The target is a polymerase nucleotidyl transferase domain-containing protein from Cyanophyceae.

Target sequence: MNTAVKNETLSILLADLKAKLIELYGDRLFSLILFGSQARGEATSDSDIDVMAILNDSVDIAKEIYRMSAIRYYFLMHYDELVSILPVSKEEYLSRASSFIRVVGREGIVL

Starting minibinder sequence: SQREKEGAHVAVEQLIQKAPKQHPEHAKQLKKLFKRLVALYQVDDIAASLAEIERIRQETLALMQ

In silico complex, binder last:
């Protein structure tokens, strides 16, 4: 697979994803960060797309995952891509509360 | 309850999302099950929603066997 073609397709998907999340969350969306293999440049054709959605208010993870279900369905149907969207509170993200969050902060690409 | 609906939805969605890579022969049916699951977002009847989520769960498990 041509890396330039895959990167162009990924850029289009990520712009669409950001727009969908802005529509859903409005000013509650503090930041959206690409992480994982796509952010490290290690992705294969089978790699998932991992993003962290940083939200200004407190986060009930199950409720937010439920709320985003239609977005995940949209990307499966229109891009044939499995998009994982991990909701995290701004407070938890900025505190660097876990080693995982610190890795995302170092390696992630703000979208 | 709405919280029960949310939990059951997320659990079944996770099951459906794993299946296309494991069972590519069923990808079209699994996408249809996901569509049915997402359609319940607009359904106010919690008991009906829970019953349909359970049916979706069972149909998904049957495809994964």
């Amino acid at each position: 697979m041509n890396t330039a073609v895959k990167n162009e397709t990924l850029s289009i998907l990520l712009a669409d994803l950001k727009a969908k999340l802005i529509e859903l969350y409005g000013d509650r969306l503090f930041s959206l960060i690409l992480f994982g293999s796509q952010a490290r440049g290690e992705a294969t054709s089978d790699s998932d797309i991992d993003v962290m959605a940083i939200l200004n208010d407190s986060v009930d993870i199950a409720k937010e995952i439920y709320r985003m279900s239609a977005i995940r369905y949209y990307f499966l149907m229109h891009y044939d891509e499995l998009v994982s969207i991990l909701p995290v509170s701004k407070e938890e993200y900025l505190s660097r509360a876990s080693s995982f969050i610190r890795v995302v902060g170092r390696e992630g690409i703000v979208l | 309850s709405q919280r029960e609906k949310e939990g059951a939805h997320v659990a079944v969605e996770q099951l459906i999302q794993k299946a296309p890579k494991q069972h590519p022969e069923h990808a079209k049916q699994l996408k249809k099950l996901f569509k049915r699951l997402v359609a319940l977002y607009q359904v106010d009847d919690i008991a009906a929603s829970l019953a349909e989520i359970e049916r979706i769960r069972q149909e998904t498990l049957a495809l994964m066997q």

All structures and binding outcomes here are computed predictions, so experiments might show something different.

We begin with H9R, whose predicted binding places it below the starting design, our first template. In helix 1 of the binder, H9 rests against the target's Y66 and S69 and hydrogen-bonds to S69. The arginine variant cannot be placed reliably, so we can only infer that the compact, polar ring suits this spot.

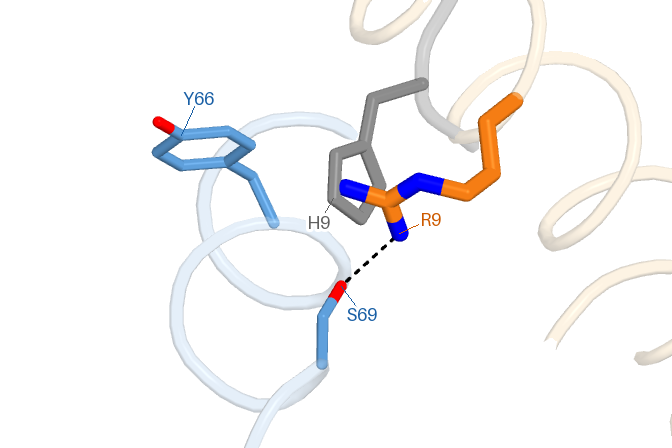
H9R beside target Y66 and S69, with the old side chain gray, the new one orange and target residues blue. Each close-up shows one of several predicted models, with close polar atoms joined by dashes; the discussion ignores those that don't recur across predictions.

Binding-wise, the E6S variant is predicted to be severely impaired. E6, also in helix 1, lies against target K63 and Y66. Serine may be too short to cover that surface, although the variant's binding geometry is uncertain.

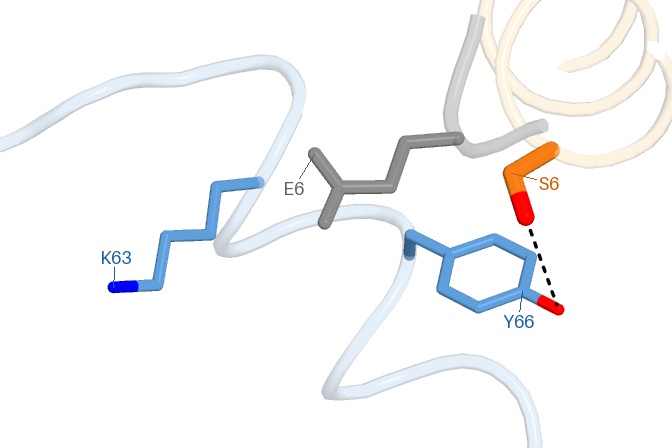
E6S with target K63 and Y66.

Owing to F34I, the modelled complex weakens. From helix 2 of the binder, F34 contacts target R72, Y73 and L76. No dependable arrangement emerges with isoleucine, but a smaller, branched side chain plausibly fills this patch less well than a broad aromatic ring.

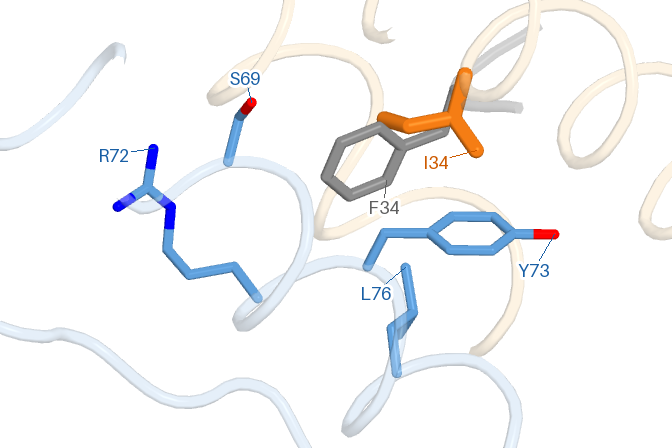
F34I among target S69, R72, Y73 and L76.

The R3Q mutant is expected to bind less avidly than the template. R3, early in helix 1, forms a salt bridge with target D60, which neutral glutamine cannot do. The variant's placement is unclear, however, so we cannot pin the decline on that bridge.

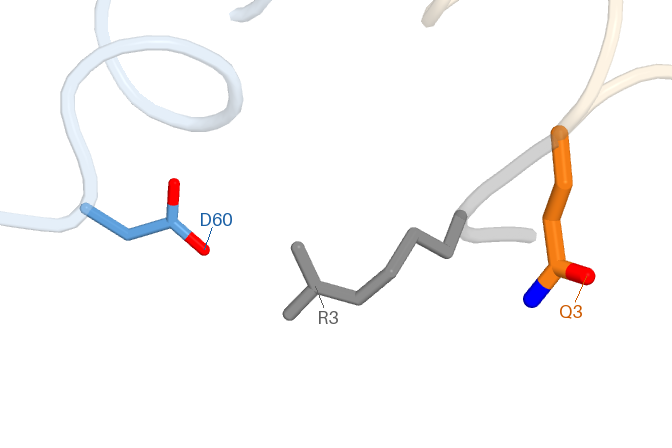
R3Q near target D60.

Predicted binding places K35G far above the template. K35 in helix 2 leans on target Y73, whereas glycine only grazes it. The contacts do not explain the gain, though perhaps the long lysine costs more to accommodate than it returns. The K35G variant becomes the template.

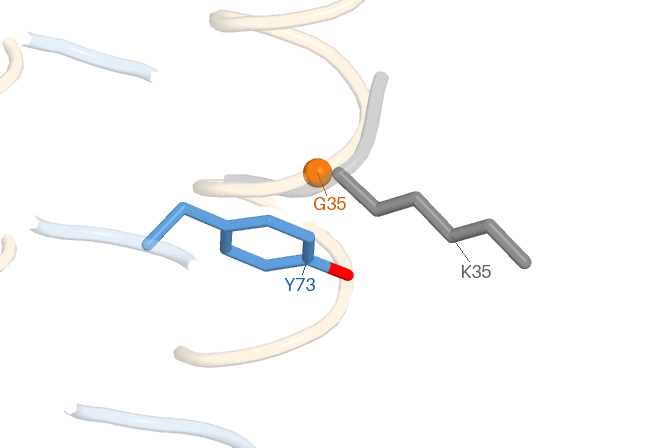
K35G beside target Y73.

In the next step, K31W, computed binding is greatly impaired. K31 in helix 2 lays its hydrocarbon stem against target L76 and M77, while its charged tip pairs with D80. Tryptophan is bulky and uncharged, and either property could be responsible, since the model settles on no trustworthy complex.

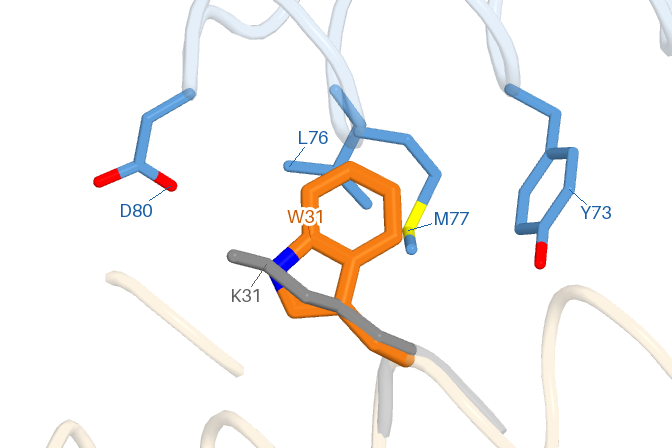
K31W laid onto the earlier design's pose, with target Y73, L76, M77 and D80.

With K31Q, the predicted complex weakens sharply. Glutamine keeps the packing against target L76 and M77 but loses the salt bridge to D80. Binder Y41 gains packing and a backbone hydrogen bond at target A70, without making up the difference. Taken together, the edits at position 31 suggest that its positive charge matters.

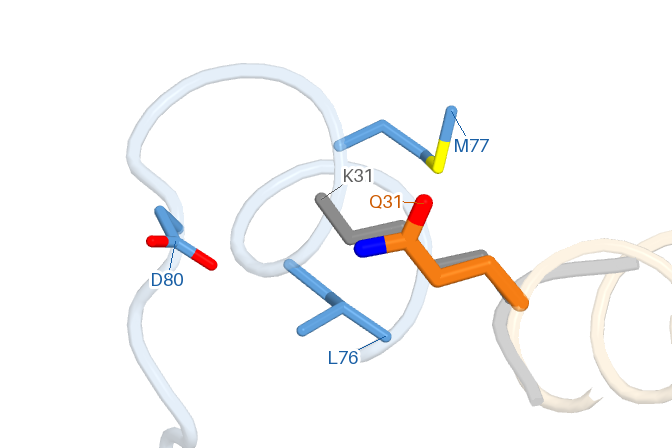
K31Q with target L76, M77 and D80.

The E6K mutant is expected to bind far less avidly than the template. Both glutamate and lysine lie against target Y66, so the contacts alone do not separate them. A reasonable inference is that a positive charge is unwelcome so near target K63.

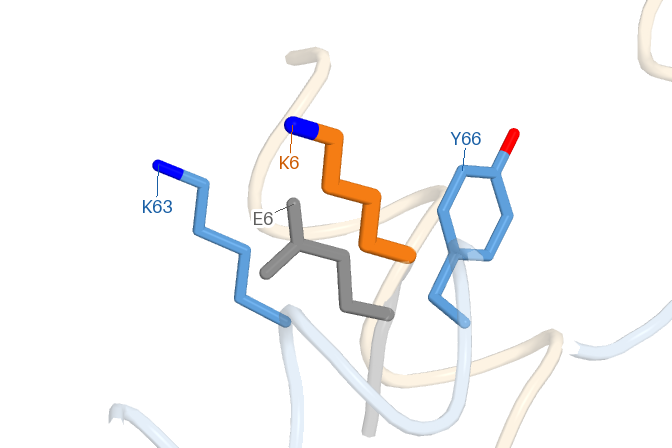
E6K beside target K63 and Y66.

The prediction for H9V puts it far below the template. Valine has neither a ring to lay against target Y66 nor a polar group to hydrogen-bond with S69. Its complex is too uncertain to inspect, but this result and H9R both point to a need for histidine's particular shape and polarity.

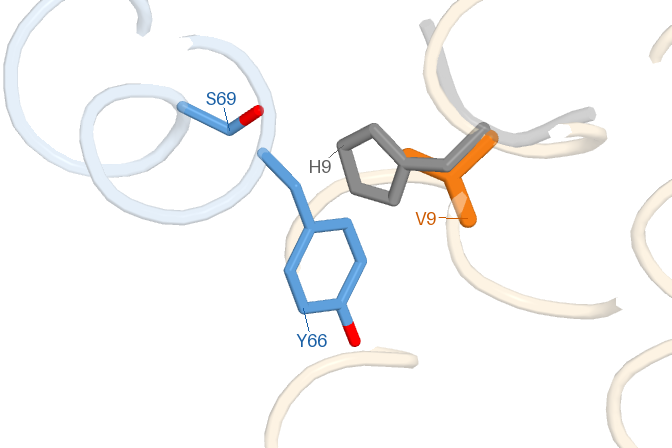
H9V with target Y66 and S69.

For the E6Y variant, predicted binding is essentially unchanged, and the template keeps E6. Tyrosine retains the contact with target Y66 and also reaches K63. Elsewhere, binder K5 meets Y66, and binder Y41 hydrogen-bonds to the target backbone at R67 and A70, all for no net benefit. Position 6 seems to need a sizeable side chain without positive charge.

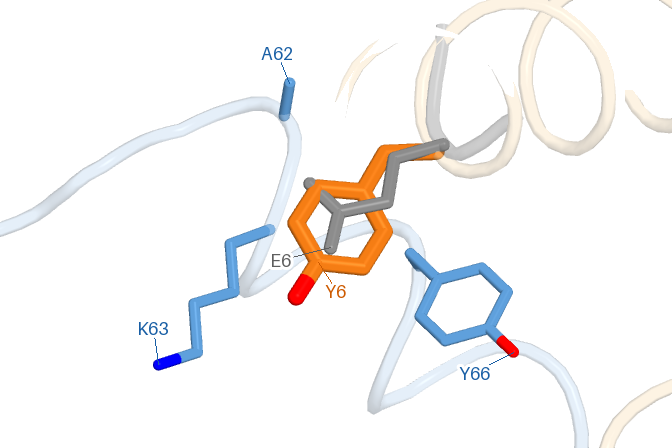
E6Y among target A62, K63 and Y66.

Owing to V10F, the computed complex weakens. V10 in helix 1 nestles against target I65 and Y66, while phenylalanine keeps only I65. The ring is probably too large to settle where valine fits, so added hydrophobic bulk need not mean better packing.

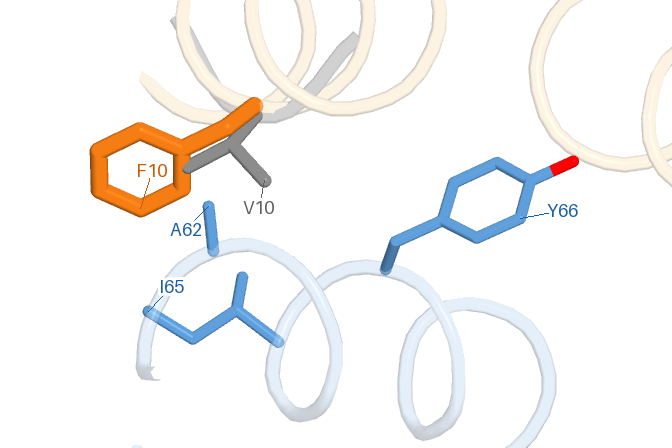
V10F with target A62, I65 and Y66.

The E13I mutant is predicted to bind much less avidly than the template. E13 in helix 1 hydrogen-bonds to target S69 and forms a salt bridge with R72. Isoleucine still touches S69 but makes neither polar interaction, and binder H9 loses its packing there too. These losses apparently outweigh new contacts from binder V10 to target A62 and from binder K18 to target D48 and L82.

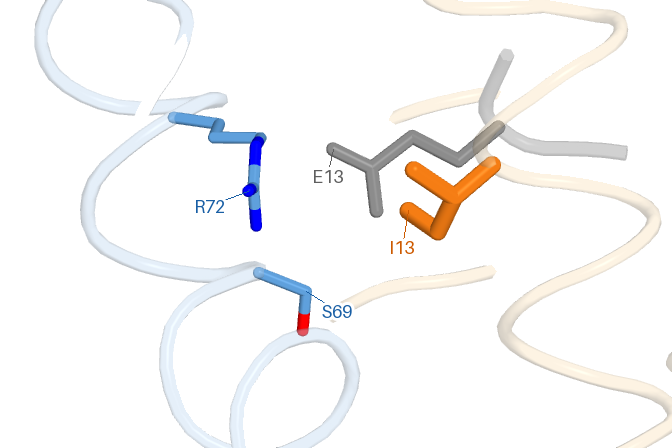
E13I beside target S69 and R72.

Modelled binding places Y41T above the template. At this helix 2 position, tyrosine and threonine both sit against target Y66, so the contacts leave the gain unexplained. The smaller side chain may simply fit more easily. Y41T joins K35G in the template.

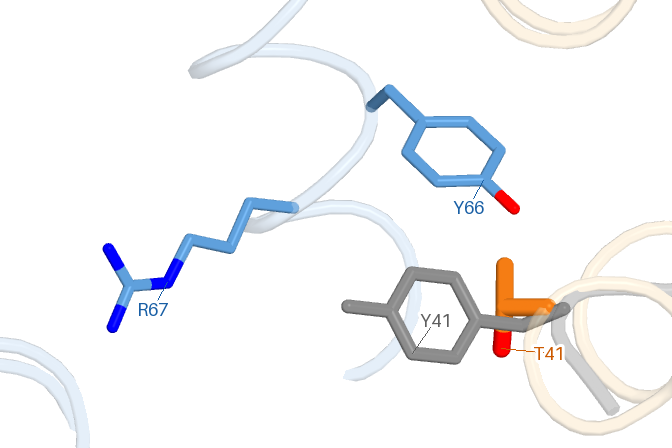
Y41T with target Y66 and R67.

Binding-wise, the R3V variant is predicted to be about unchanged, and R3 stays. Valine gives up the salt bridge to target D60 and finds no lasting contact in its place. The bridge thus looks dispensable in this template, and the earlier R3Q decline may reflect glutamine itself or the different template.

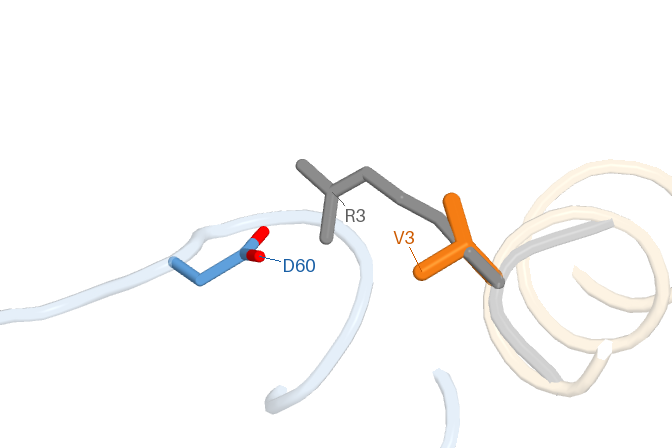
R3V near target D60.

With K21R, the modelled complex holds about as before, so the template retains K21. Late in helix 1, this lysine only brushes target D48, and arginine instead brushes L76 and L82. Trading one marginal interaction for another, at the same charge, plausibly changes little.

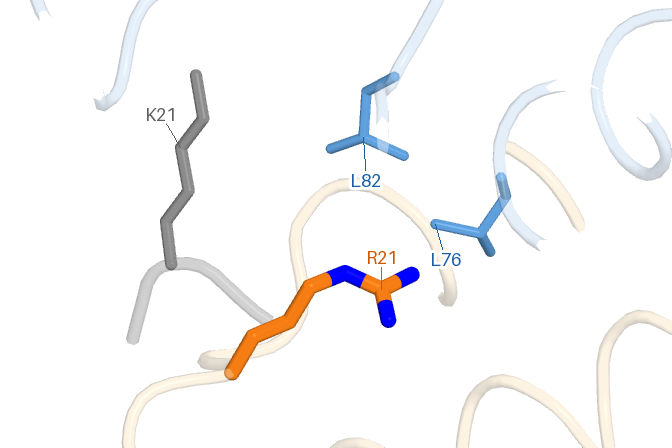
K21R with target L76 and L82, the old binder laid onto the new pose.

The P20L mutant is expected to bind more avidly than the template. P20 in helix 1 has no persistent contact with the target, whereas leucine reaches target L76, and neighboring binder K21 now settles against target L82. The added hydrophobic packing probably helps, and removing proline may also steady the helix. This edit is kept.

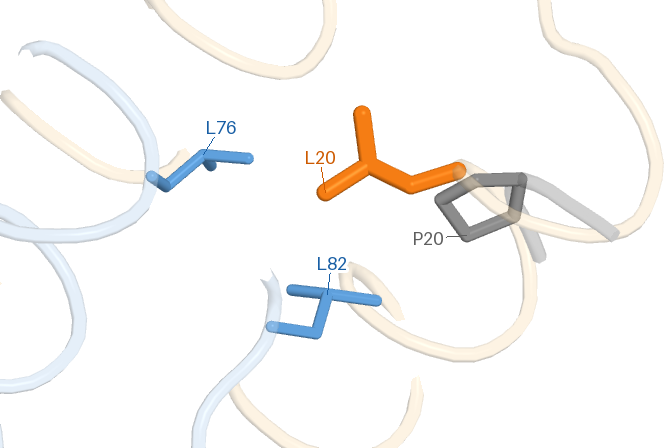
P20L beside target L76 and L82.

The best design overall is P20L+K35G+Y41T. Its predicted binding is far better than that of the start, and its interface is modelled with confidence.

Final sequence: SQREKEGAHVAVEQLIQKALKQHPEHAKQLKKLFGRLVALTQVDDIAASLAEIERIRQETLALMQ

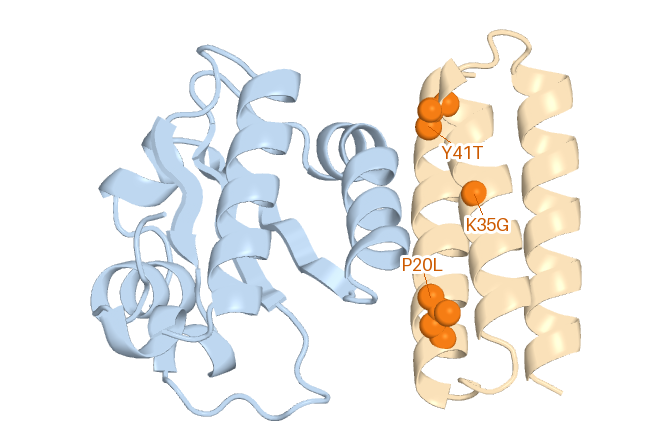
The whole final complex, with the target pale blue, the binder pale orange and side chains that differ from the start as orange spheres.

For this target, the predictions favor a binder that covers the helical surface from A62 to M77 and pairs with nearby charges. On binder helix 1, they favor histidine at position 9 against target Y66 and S69, a compact hydrophobic residue at 10 against I65 and Y66, and glutamate at 13 for S69 and R72. Position 6 accepts glutamate or tyrosine, and leucine at 20 extends the packing to target L76. Position 21 tolerates lysine or arginine, while the evidence at 3 is mixed.

On binder helix 2, the predictions favor lysine at 31 for target D80 and an aromatic ring at 34 against R72, Y73 and L76. Smaller residues do better at 35 and 41, where glycine and threonine are the only replacements tried. Binder V38 contacts target S69, A70 and Y73, but its preferences are untested.

The choices to avoid in the binder, according to these predictions, are removing the charge at 13 or 31, serine or lysine at 6, arginine or valine at 9, a bulky ring at 10, isoleucine at 34 and proline at 20.